User: The target is a cupin type-2 domain-containing protein from Deinococcus.

Target sequence: MERLTMSENVNVGEFTALPARVGMLSFAAGTVLPPGSHEQDEISFIHSGVLRAVSGGQSYTLRGGDVTLIPAGEVHEAEVLEDVTLSYVLLEKL

Starting nanobody: EVQLVESGGGLVQPGGSLRLSCAASGFTFSKYNMYWVRQAPGKGLEWVATIESKDNPTYYVDSVKGRFTISRDNAKKSLYLQMNSLRAEDTAVYYCARNKEPDDDRTIVESLGKYRGQGTLVTVSS

This is the structural model for those sequences.
């Protein structure tokens, strides 16, 4: 997982018109996402809340204002510590 | 009709072994990630193990690593859990579950409770 913190200058790169799935999610505190992987690169924008993530074997505490990139195939899991809202983009391979 | 039917539960002593089975029907079994979840008395659902549909990677909750082995047989549309070195804290109803859709990238434990079978009781007791 790569993370960009809102307290820094963020260069979010330019995405060309790629096949993508875009959505929003809300998770209550105590929600568990078990370990899994997928073939898409995943960008997530954490709008609010707190979650503990393990991605690529590394632990993170993610908060509102964070932006993450989970590379395709990277194993990830999470536990929601405070009610989370987020948006995500799943980028399909061309 | 989608069905998941668990079997193989029972009473076993600490340190014992059990093998759980799950027979699946009504969906293309080979395309779904499959899971074991459990519910101890008075507790919520706990994720135990995953086997993914693509290339069959496996994952386990830390408390069962090295003791439990998840496996699948796509030809028989069956999911298995080999449980060794059982402990009293493993006492629970065990459920076979699938993800909502084959390409679902947002599986949470609560949704596994909606796509599960009736369960099989495992009791680990002296």
């Amino acid at each position: 997982m790569e993370r960009l913190t809102m307290s820094e200058n963020v260069n979010v790169g330019e995405f060309t018109a790629l096949p993508a799935r875009v959505g929003m999610l809300s998770f209550a505190a105590g929600t568990v996402l078990p370990p899994g992987s997928h073939e898409q690169d995943e960008i997530s924008f954490i709008h609010s809340g707190v979650l503990r993530a393990v991605s690529g074997g590394q632990s993170y505490t993610l908060r509102g204002g964070d932006v993450t990139l989970i590379p395709a195939g990277e194993v990830h899991e999470a536990e929601v510590l405070e009610d989370v809202t987020l948006s995500y983009v799943l980028l399909e391979k061309l | 009709e989608v069905q998941l039917v668990e079997s193989g539960g029972g009473l076993v002593q600490p340190g014992g072994s059990l093998r759980l089975s799950c027979a699946a029907s009504g969906f293309t079994f080979s395309k779904y990630n499959m899971y074991w979840v459990r519910q101890a008395p008075g507790k919520g659902l706990e994720w135990v193990a995953t086997i993914e549909s693509k290339d069959n990677p496996t994952y386990y909750v830390d408390s069962v690593k090295g003791r439990f082995t998840i496996s699948r047989d796509n030809a028989k549309k069956s999911l298995y859990l080999q449980m060794n070195s059982l402990r009293a804290e493993d006492t629970a109803v065990y459920y076979c579950a699938r993800n909502k859709e084959p390409d679902d990238d947002r599986t949470i434990v609560e949704s596994l409770g909606k796509y599960r079978g009736q369960g099989t009781l495992v009791t680990v007791s002296s």

Model: All structures and outcomes here come from comparing computed predictions, not from measurements.

User: What does E52R do in the binder's CDR2, numbering sequentially along each chain?

Model: It ranks worse than the starting design. E52 hydrogen-bonds to the side chain and backbone of target S37. The arginine variant has no reliable pose, so I can only infer that a longer, positive side chain is a poor replacement for that hydrogen-bond acceptor.

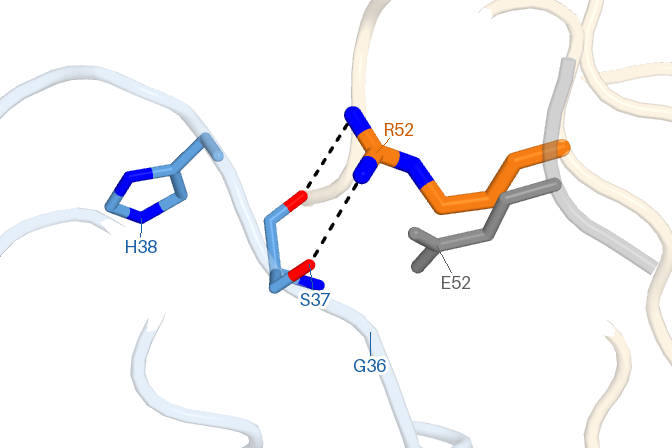
E52R near target G36, S37 and H38, with the old side chain gray, the new one orange and target residues blue. Dashes in these pictures mark polar contacts in a single prediction; the text counts only contacts that most of the models share.

User: And E52N at the same position?

Model: This substitution is also expected to hurt. Asparagine can form hydrogen bonds, but it is neutral and shorter than glutamate, and may not reach target S37. Its placement is too uncertain to check.

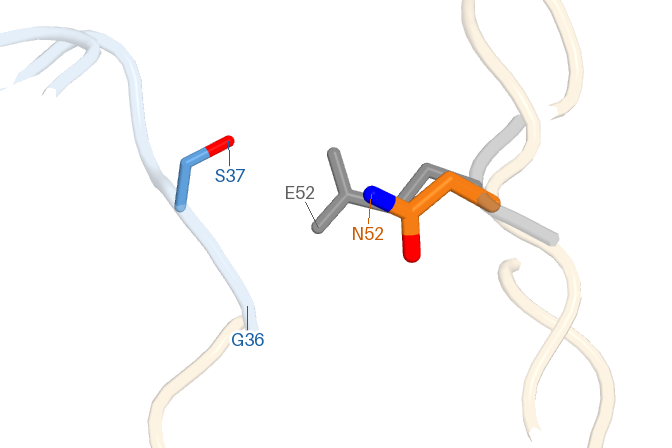
E52N beside target G36 and S37.

User: How does I108L in CDR3 fare?

Model: It ranks worse, so the start remains the parent, the best design so far. Binder I108 rests against target F27, T31 and L33. Leucine is similarly hydrophobic but branches differently, which suggests that shape matters here, although the model cannot place this variant with confidence.

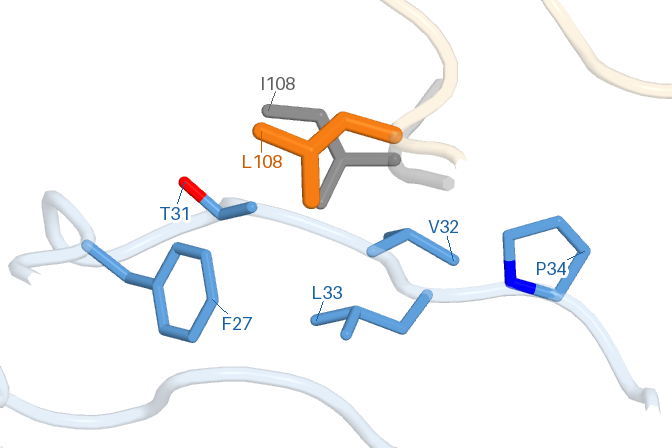
I108L with target F27, T31 and L33.

User: What about D105P, in the same loop?

Model: D105P is expected to help, and this variant becomes the parent. Aspartate forms a salt bridge with target R21 and touches L90. Proline gives up the bridge and lies against target Y88 and L90, while binder R106 gains a hydrogen bond to target S44. Nonpolar packing and the neighbor's adjustment may outweigh the lost charge pair.

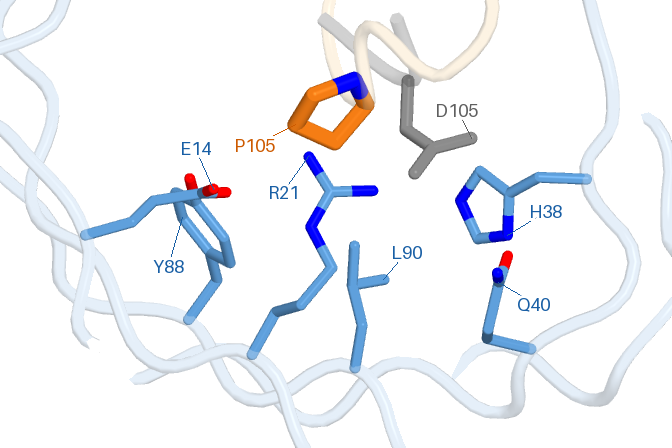
D105P among target R21, Y88 and L90.

User: What happens with E52R+I108L on that parent?

Model: The pair ranks far worse. It alters both the hydrogen-bonding partner of target S37 and the side chain against target F27, T31 and L33, and no dependable pose emerges. Each substitution is unfavorable alone in the starting design, so both probably contribute.

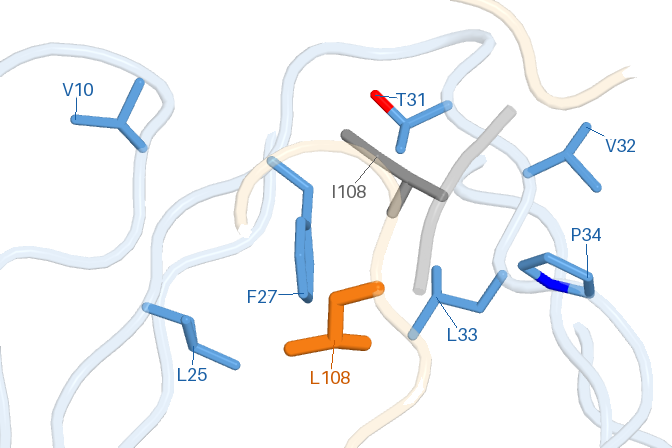
I108L, from E52R+I108L, near target F27, T31 and L33.

User: How does R106F in CDR3 compare?

Model: It ranks better and is carried forward with P105. In the parent, R106 touches target L25, F27 and L33, forms a salt bridge with E42 and hydrogen-bonds to S44. Phenylalanine loses those polar bonds and packs against target L25, E42 and Y88, while binder P105 loses contact with Y88. This largely hydrophobic patch seems to suit an aromatic ring better than a flexible, charged chain.

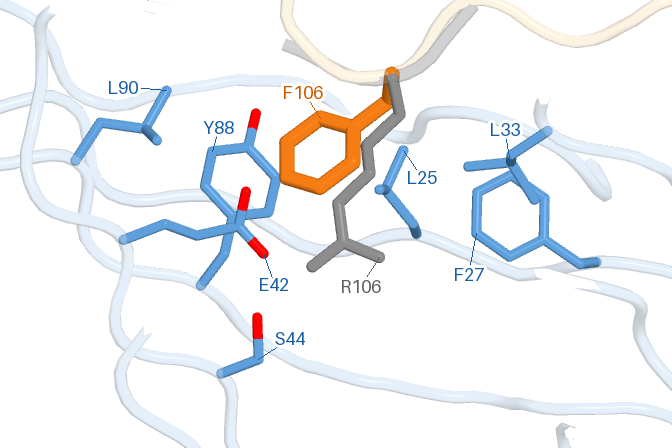
R106F surrounded by target L25, F27, L33, E42, S44 and Y88.

User: What if that residue changes again, with F106S?

Model: That is expected to hurt. The ring's packing against target L25, E42 and Y88 gives way to glancing contact with L25, F27 and L33. Binder P105 regains target Y88, but serine is probably too small and polar to fill the space.

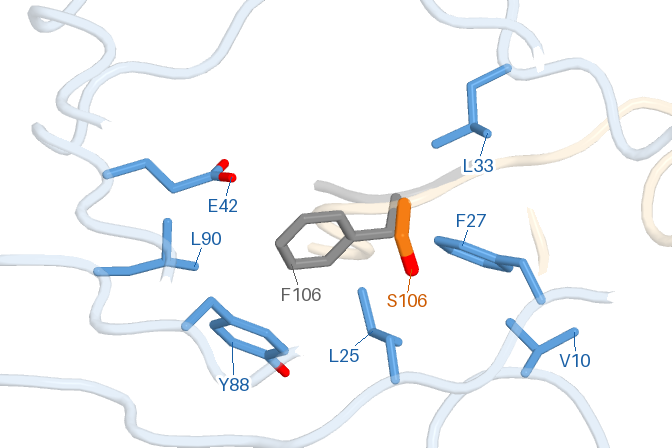
F106S with target L25, F27, L33, E42 and Y88.

User: And E52T+F106L?

Model: This variant ranks far worse. Threonine may fall short of target S37, and leucine may cover less of target L25 and Y88 than the ring does. Without a trustworthy pose or separate variants, the loss cannot be assigned to either.

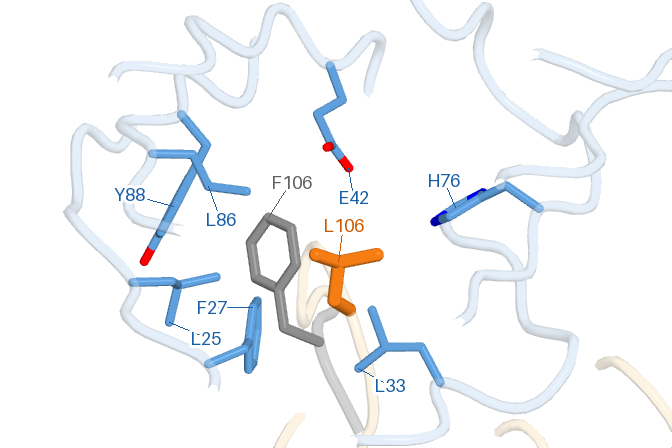
F106L, from E52T+F106L, near target L25, E42 and Y88.

User: What does P105H do?

Model: It is expected to hurt badly. In the current parent, proline sits against target H38 and L90. A larger, more polar histidine might crowd that spot, but its modelled position is too doubtful to confirm this.

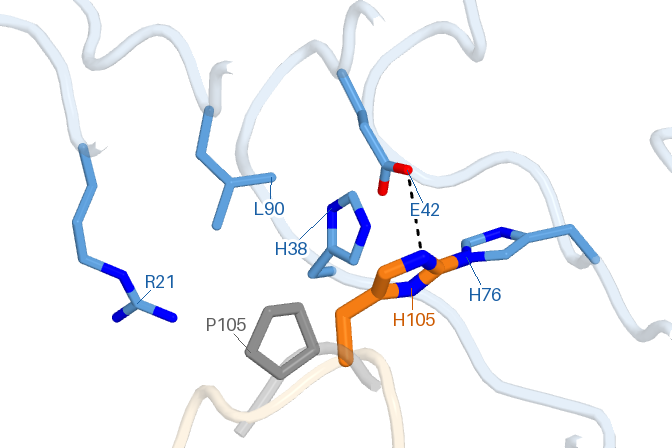
P105H beside target R21, H38 and L90.

User: How about P105A+T107V, both in CDR3?

Model: Together they rank better, giving a parent with A105, F106 and V107. Alanine keeps proline's contacts with target H38 and L90, and valine, like threonine, only grazes target V32, L33 and P34. The contacts do not explain the gain, and neither substitution can be credited alone.

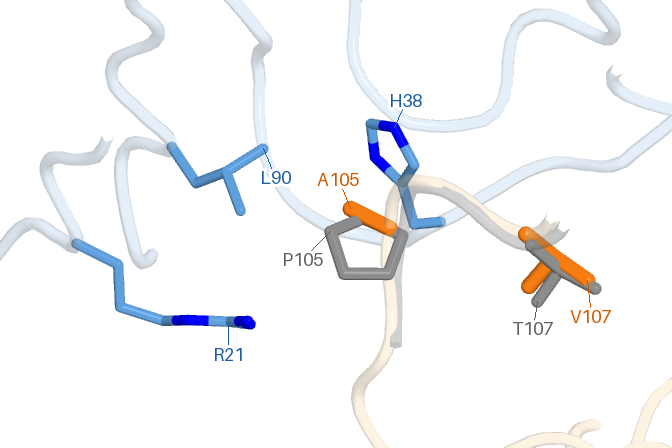
P105A+T107V with target R21, H38 and L90.

User: Further along CDR3, what is the effect of V109F?

Model: It ranks far worse. Both valine and phenylalanine make a backbone-to-backbone hydrogen bond with target V32 and lie against V32 and P34, so the contacts leave the drop unexplained. One possibility is that compact, beta-branched valine better supports pairing with the target's strand.

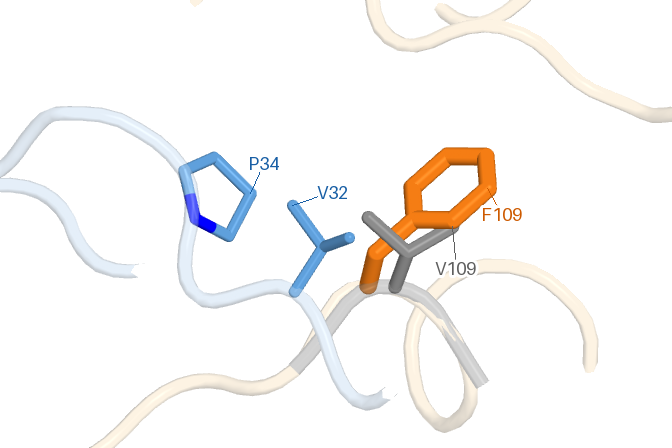
V109F next to target V32 and P34.

User: Where does F106Y+V107N land?

Model: It ranks far worse than the parent. The pair adds a hydroxyl to the ring that meets target L25, L33, E42 and Y88, and puts an amide where valine skims target V32, L33 and P34. Added polarity could be the cause, but the pose is unreliable and this variant cannot separate the substitutions.

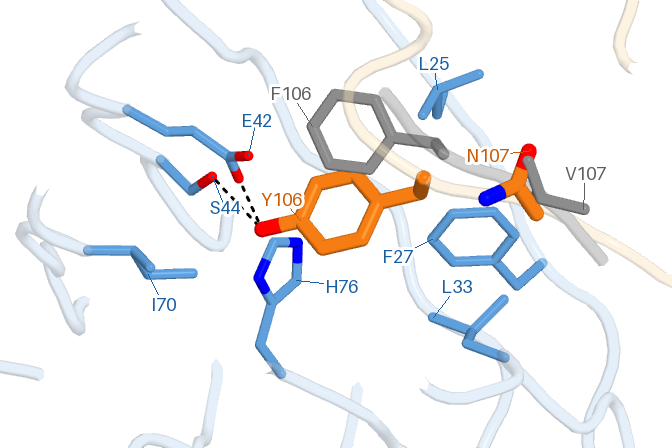
F106Y+V107N near target L25, F27, L33 and E42.

User: What about Y59R+V109A, spanning CDR2 and CDR3?

Model: The combination is expected to hurt greatly. Binder Y59 covers target P35, G36 and V75, whereas arginine misses G36. Alanine at 109 retains the backbone hydrogen bond to target V32 but loses the packing against V32 and P34. Thinner packing at either position, or both, could account for the result.

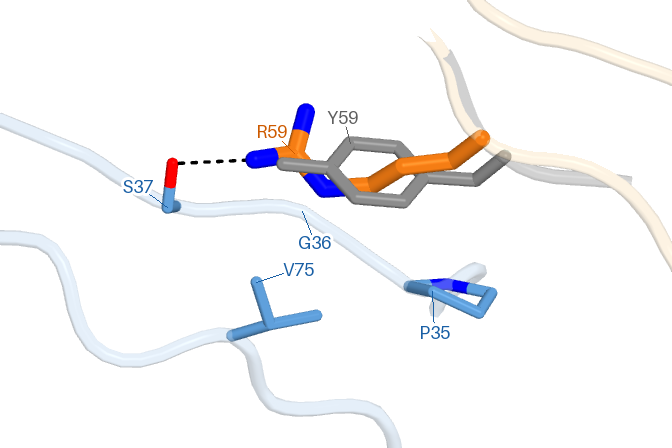
Y59R, from Y59R+V109A, with target P35, G36 and V75.

User: How does F106W do?

Model: Tryptophan ranks far worse. It keeps target L25 and L33, leaves Y88, reaches I70, H76, E77 and A78, and hydrogen-bonds to E42. Elsewhere, binder D103 meets target Q40, while binder A105 trades target H38 for Y88 and gains a backbone hydrogen bond to target H76. The bulkier ring may push the loop into a poorer arrangement, so new contacts need not mean a better fit.

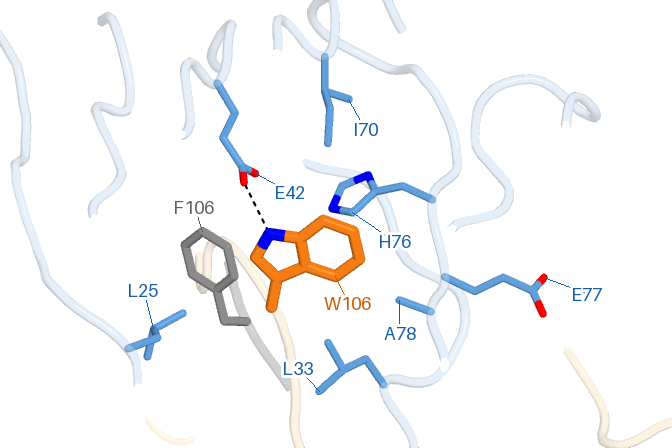
F106W among target L25, L33, E42, I70, H76, E77 and A78.

User: And I108Y?

Model: It is expected to hurt. Tyrosine touches target F27, T31 and L33 just as isoleucine does, so the contacts offer no clear reason. Taken with I108L, it suggests a preference for isoleucine's particular shape.

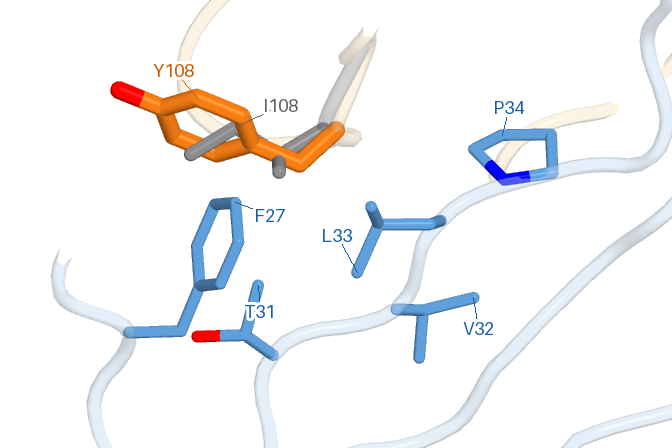
I108Y beside target F27, T31 and L33.

User: What does F106Y do by itself?

Model: It ranks far worse, so it can cause a large loss without V107N. The ring keeps target L25 and L33 but exchanges E42 and Y88 for F27. Binder A105 also loses target H38 and L90 and picks up Y88. Accommodating the hydroxyl seems to shift both the ring and its neighbor.

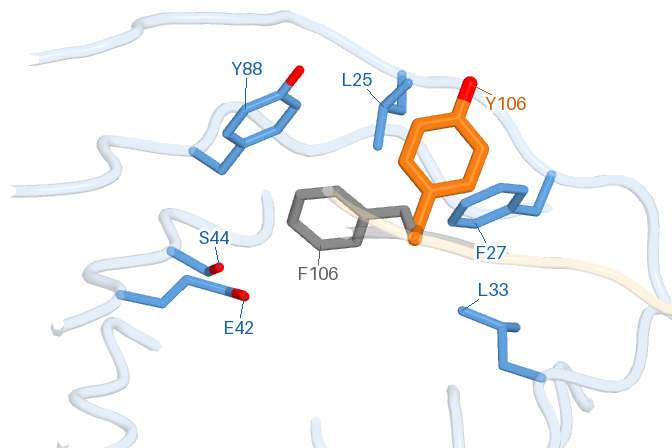
F106Y with target L25, F27, L33, E42 and Y88.

User: Which design is best overall?

Model: The variant carrying D105A+R106F+T107V, which ranks far better than the start and has a confidently predicted interface.

Its sequence: EVQLVESGGGLVQPGGSLRLSCAASGFTFSKYNMYWVRQAPGKGLEWVATIESKDNPTYYVDSVKGRFTISRDNAKKSLYLQMNSLRAEDTAVYYCARNKEPDDAFVIVESLGKYRGQGTLVTVSS

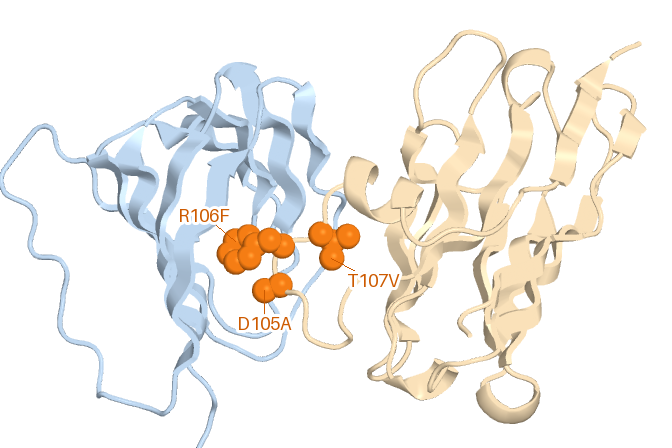
The whole final complex, with the target pale blue, the binder pale orange and the side chains of D105A+R106F+T107V as orange spheres.

User: What does this target want from a binder?

Model: The predictions favor a closely fitted, nonpolar stretch of CDR3. That means a compact residue at 105, alanine or proline, against target H38 and L90, and phenylalanine at 106 against target L25, L33, E42 and Y88. Isoleucine suits 108, on target F27, T31 and L33, and valine suits 109, pairing with the backbone of target V32 and covering P34. Binder V107 is peripheral, and is supported only in combination with A105.

In CDR2, they favor glutamate at 52 for hydrogen bonding to target S37. The best design also keeps Y59 on target P35, G36 and V75, K54 in a salt bridge with target E39, framework W47 on target P34 and P35, and the backbone of D103 bonded to target R21, though no variant isolates their value.

The predictions disfavor arginine or asparagine at 52, histidine at 105, serine, tyrosine or tryptophan at 106, leucine or tyrosine at 108, and phenylalanine at 109, as well as the pairs E52T+F106L and Y59R+V109A. At 105 and 106, well-sized nonpolar side chains are expected to serve better than salt bridges or extra bulk.